The target is a UPF0149 family protein from a Gammaproteobacteria bacterium.

Target sequence: MSDEHEEVERRLASADLDLSGAEVHGLLCGLLCGKATDAVELWLAELFPQPEAGDLLFEECRRTLQRLHDRTLASMTDPGMGFTLLLPADQKPIRLRAQGVRDWCEGFLYGLGLAGAADDRTFSQSTKESLLDISEIARMSVDTLDENDEEEEEALMQVTEFLRVAVMLVYDELAGIRAGGHD

Starting nanobody, numbered sequentially along the chain: QVQLVESGGGLVQAGDSLRLSCAASGRTSRIKAMAWFRQAPGKEREFVAAIDWSGGSTYYADSVRGRFTISKDNAKNTVNLRMNSLKSEDTAIYYCAAAILKIEGPYRPQVLYGYWGQGTQVTVSS

All structures and outcomes below are computed predictions, untested by experiment.

## Design 1: E104Y and P109K

The starting nanobody is the first template, the best design so far. In its CDR3, E104 hydrogen-bonds through its backbone to target R139, and P109 rests against target D133 and E136. The E104Y/P109K variant is predicted to bind far more weakly than the template. It has no reliable modelled placement, perhaps because the new side chains disturb the loop's shape.

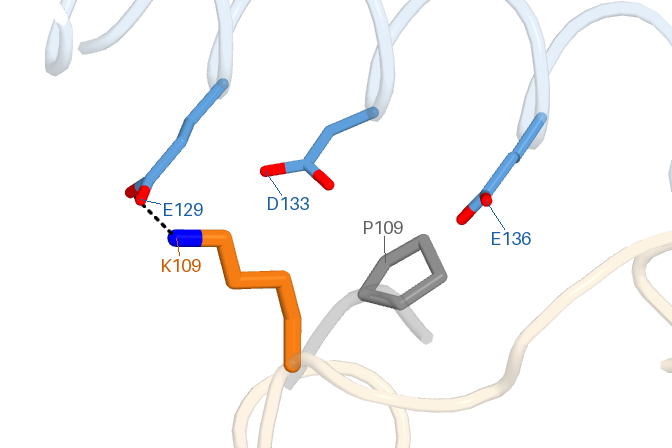
P109K near target E129, D133 and E136, with the old side chain gray, the new one orange and target residues blue. The close-ups each come from a single predicted structure, whose polar contacts are dashed; the text goes by what most predictions agree on, which may be fewer bonds.

## Design 2: K102N and R108E

Binder K102 pairs backbone to backbone with target S141, while R108 forms a salt bridge and a backbone hydrogen bond with target E136. With both mutations present, the predicted hold loosens sharply. No dependable complex emerges. A glutamate facing E136 could turn attraction into repulsion, though K102N may also contribute.

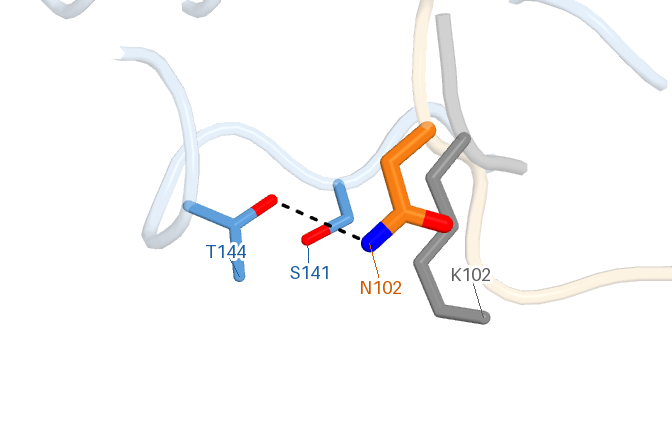
K102N beside target S141 and T144.

## Design 3: R30K and L101F

R30, in CDR1, forms a salt bridge with target D149, and L101, in CDR3, lies against target M140 and A155. The variant's modelled grip loosens. Yet K30 bridges to target D146 and D149, and F101 adds target L145, L156 and V159 to its contacts. Only the loss of R30's close fit against D149 suggests a cause.

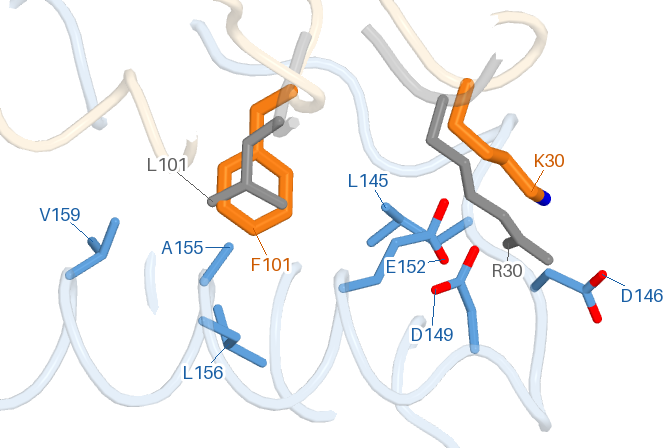
L101F and R30K with target L145, D146, D149, E152, A155, L156 and V159.

## Design 4: P109K and V111N

Binder P109 touches target D133 and E136, and V111 sits against Q158, V159 and F162 on a target helix. This variant is expected to bind much more weakly than the template. Its position on the target is unresolved. Polar asparagine probably suits V159 and F162 poorly, but P109K also appears in design 1 and may share the responsibility.

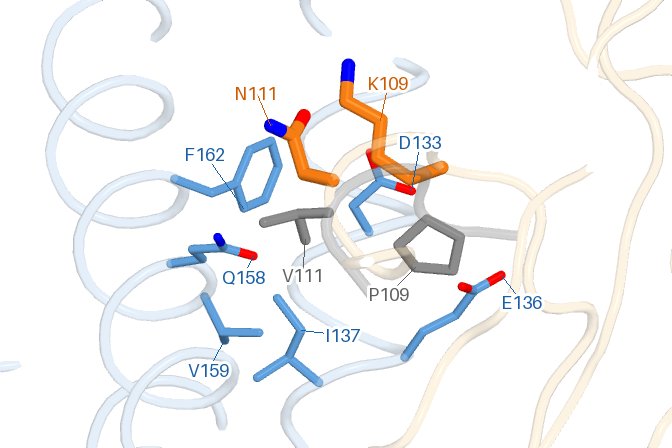
P109K and V111N with target D133, E136, I137, Q158, V159 and F162.

## Design 5: E104D and P109G

These mutations shorten binder E104, which bonds to target R139, and remove the P109 ring from beside target D133 and E136. With both in place, the predicted hold tightens. D104 keeps the backbone bonds to R139, and G109 makes one to E136. Binder V111 trades target Q158 for D133 and I137, while binder L112 reaches E136. Glycine's flexibility may let the loop settle closer, although the two effects cannot be separated. This design becomes the template.

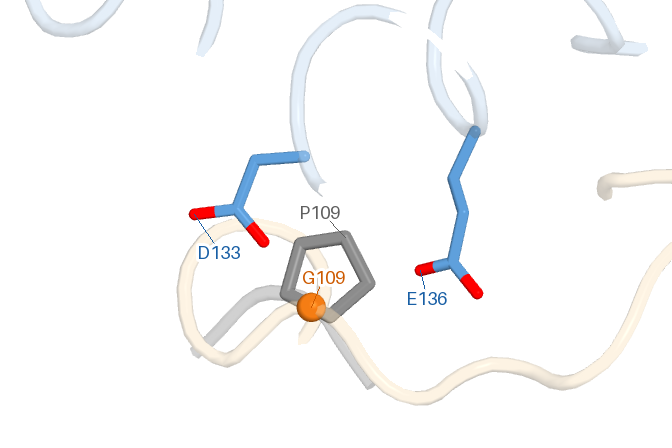
P109G beside target D133 and E136.

## Design 6: R30Y and V111Y

Binder R30 pairs with target D149, and V111 now nestles among target D133, I137, V159 and F162. The computed grip of the double tyrosine variant is far looser, and no binding arrangement is convincing. Tyrosine cannot supply the salt bridge at position 30 and may be too bulky at 111.

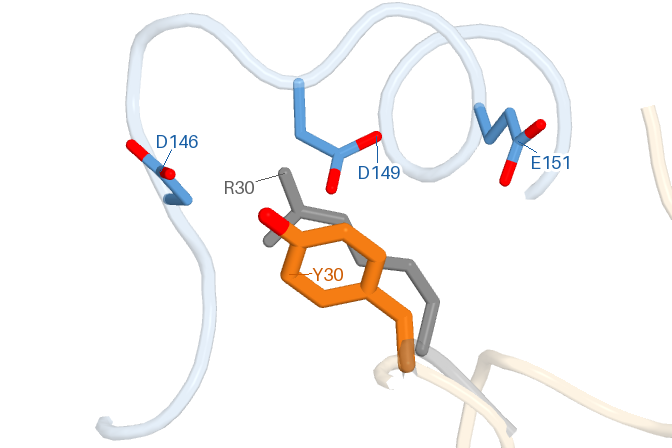
R30Y near target D146, D149 and E151, overlaid on the template's pose.

## Design 7: L101Q and Y107R

Binder L101 contacts target M140 and A155, whereas Y107 only grazes target E136. The variant is predicted to show much weaker binding than the template. It cannot be placed reliably. Glutamine brings a polar amide to a nonpolar patch, a plausible cost alongside any from Y107R.

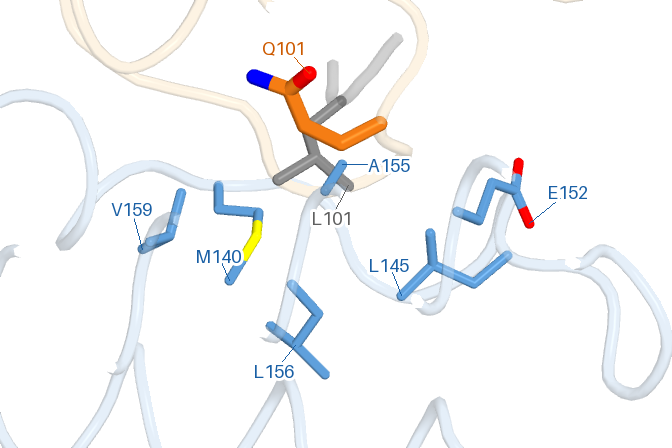
L101Q overlaid on the template's pose, with target M140, L145, E152, A155, L156 and V159.

## Design 8: L101A and Y107F

Here binder L101, against target M140 and A155, shrinks, and Y107, skimming target E136, loses its hydroxyl. Given these mutations, the hold is predicted to loosen greatly. The complex is again uncertain. Since Y107F is conservative, the likelier cause is that alanine leaves the nonpolar patch unfilled.

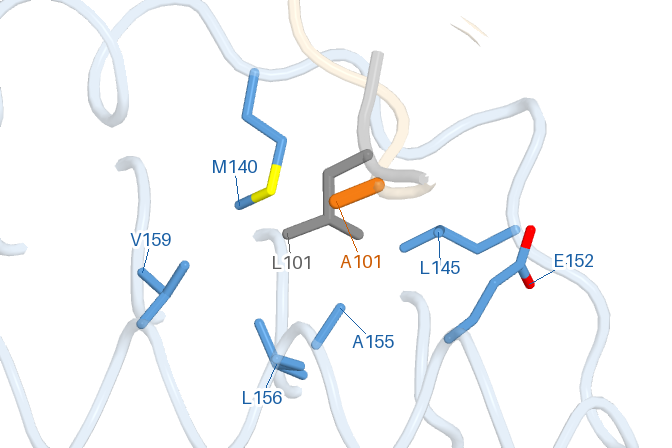
L101A overlaid on the template's pose, with target M140, L145, E152, A155, L156 and V159.

## Design 9: Y107H and V111F

Binder Y107 brushes target E136, and V111 meets target D133, I137, V159 and F162. The variant's predicted grip slackens drastically, with no trustworthy placement. Phenylalanine is nonpolar like valine, so size may be the difficulty at 111. Y107 could also support the loop in ways its slight contact does not reveal.

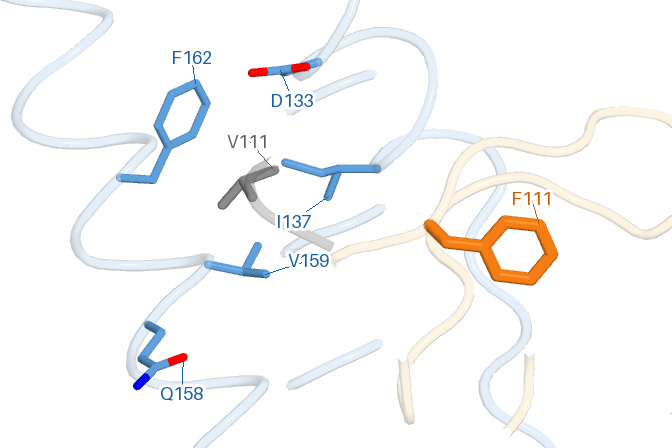
V111F overlaid on the template's pose, with target D133, I137, Q158, V159 and F162.

## Design 10: I103V and G114S

In CDR3, I103 touches target E136, R139 and M140, while G114 scarcely meets target Q158. The variant is expected to bind more strongly than the template. V103 retains only M140, and S114 lightly brushes target A155. The backbone bonding to R139 passes from binder D104 to G105, and binder I100 gains A155 as V111 leaves D133. The loop may sit more comfortably, though the contacts give no clear explanation. Both mutations enter the template.

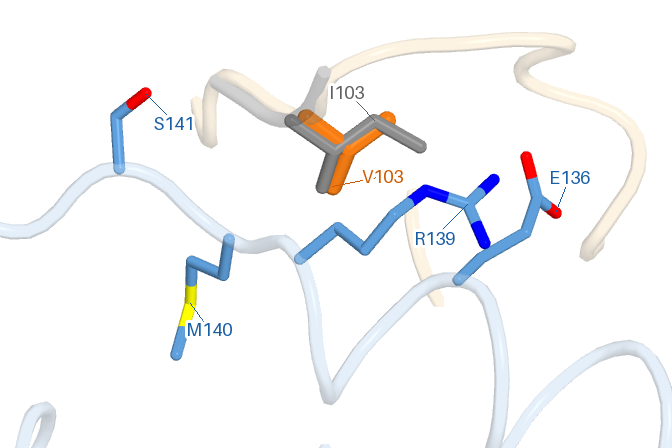
I103V with target E136, R139, M140 and S141.

## Design 11: G55D and I100L

G55, in CDR2, has no lasting target contact, and I100, in CDR3, leans on target E151, E152 and A155. Provided both mutations are present, the modelled hold tightens. D55 also makes no stable contact, and L100 keeps E151 and E152. Binder R30 and K32 each gain a salt bridge to E152. Leucine's different branching may give them access, but a role for G55D cannot be excluded. This design is the new template.

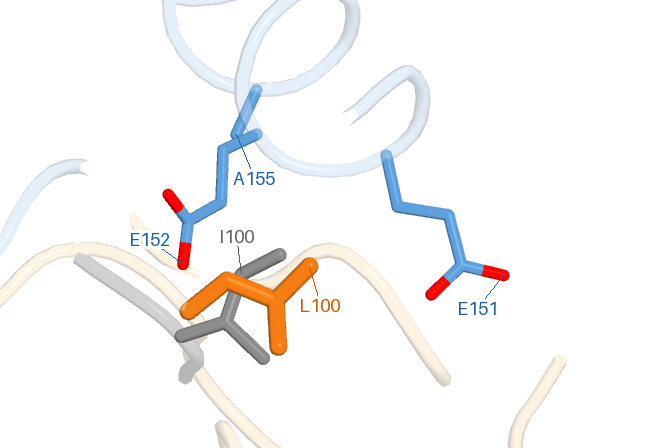
I100L beside target E151, E152 and A155.

## Design 12: K32S and L101K

Binder K32 touches target T144 and bridges to E152, while L101 covers target M140 and A155. The variant's grip is predicted to loosen severely. No credible complex is obtained. Serine gives up a salt bridge and lysine brings charge to a nonpolar patch, so either could be responsible.

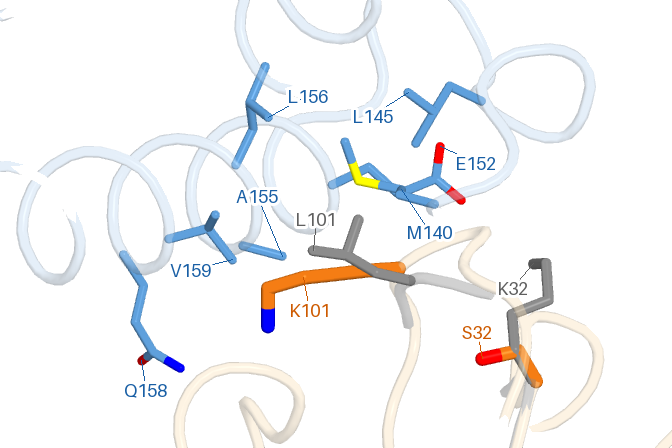
L101K and K32S overlaid on the template's pose, with target M140, L145, E152, A155, L156, Q158 and V159.

## Design 13: L101F and G105A

Binder L101 lies on target M140 and A155, and the G105 backbone bonds to target R139. This variant is expected to bind on par with the template. F101 again extends to target L145, L156 and V159. A105 touches target E136 but loses the R139 bond, while binder D104 and Q110 gain backbone bonds to R139 and D133, and V111 leaves target Q158. Gains and losses may cancel, and the template stays unchanged.

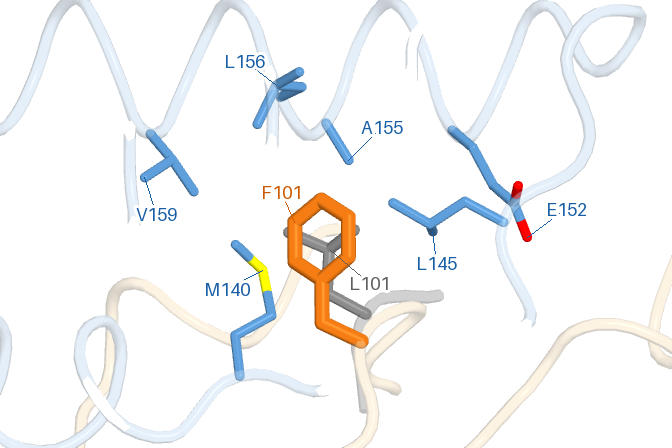
L101F with target M140, L145, E152, A155, L156 and V159.

## Design 14: L100P and P106L

Binder L100 rests on target E151 and E152, and P106 on target E136. With this pair, the computed hold loosens greatly. P100 makes only glancing contact, although L106 gains a backbone bond to E136. Binder R30 loses its bridge to E152, V111 loses its bond to target Q158, and binder E44 approaches the like-charged target E129. Removing one proline and adding another probably reshapes CDR3.

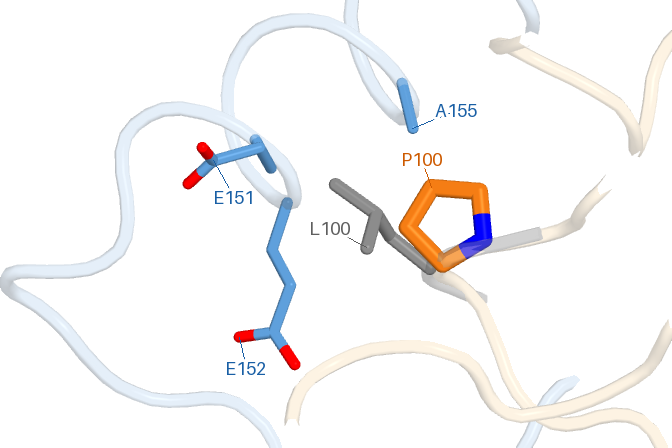
L100P beside target E151, E152 and A155.

## Design 15: P106E and Y107E

Binder P106 presses against target E136, to which the Y107 backbone now hydrogen-bonds. The variant's predicted grip is far looser. E106 makes a backbone bond to target R139, but E107 hardly reaches E136, and binder V111 parts from target Q158. Added negative charge near E136 and loss of the proline's rigidity are both plausible causes.

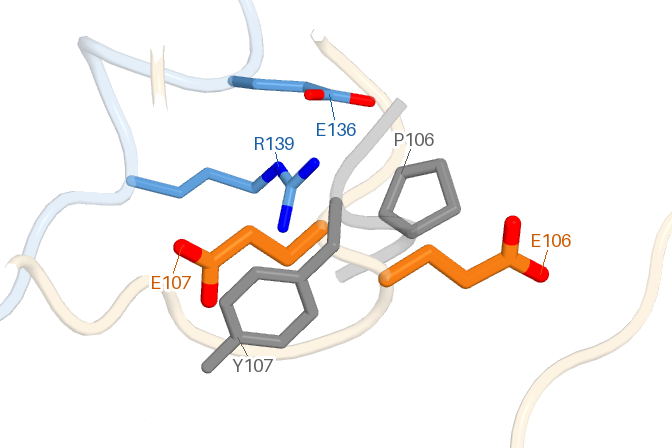
P106E and Y107E with target E136 and R139.

## What the predictions favor

The best design overall is design 11, carrying G55D, I100L, I103V, E104D, P109G and G114S. Its interface is confidently modelled, and it is predicted to bind far better than the starting nanobody.

Final sequence: QVQLVESGGGLVQAGDSLRLSCAASGRTSRIKAMAWFRQAPGKEREFVAAIDWSDGSTYYADSVRGRFTISKDNAKNTVNLRMNSLKSEDTAIYYCAAALLKVDGPYRGQVLYSYWGQGTQVTVSS

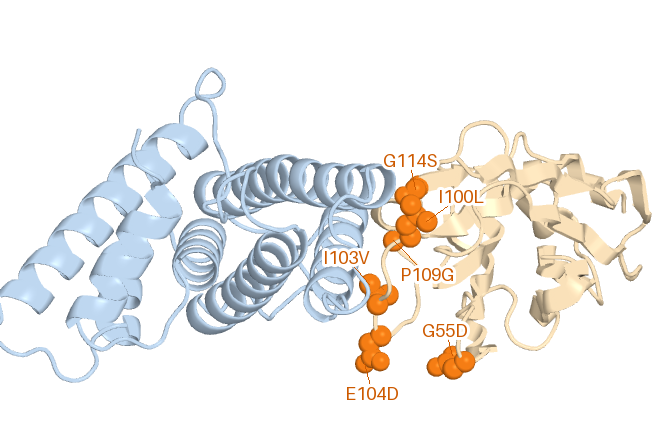
The final complex, with the target pale blue, the binder pale orange and side chains that differ from the start as orange spheres.

Because every design changes two residues, preferences at single positions are inferences. The predictions favor nonpolar side chains of moderate size at the center: binder L101 on target M140 and A155, V103 on M140, and V111 on V159 and F162. Phenylalanine at 101 adds contacts without an evident benefit.

Around this center, they favor complementary charges, with binder R30 and K32 facing target D149 and E152, and binder D104 facing target R139. Binder L100 lies along target E151 and E152, while Q1 and Y115 hydrogen-bond to E151.

The CDR3 backbone carries much of the rest, bonding from K102 to target S141, G105 to R139, Y107 through G109 to E136, and V111 and Y113 to Q158. Keeping P106 and Y107, with glycine at 109, appears to suit this shape.

The models argue against polar, charged or very small residues at binder position 101, polar or aromatic ones at 111, proline at 100, lysine at 109, loss of positive charge at 30 or 32, and acidic side chains at 106 to 108, next to target E136.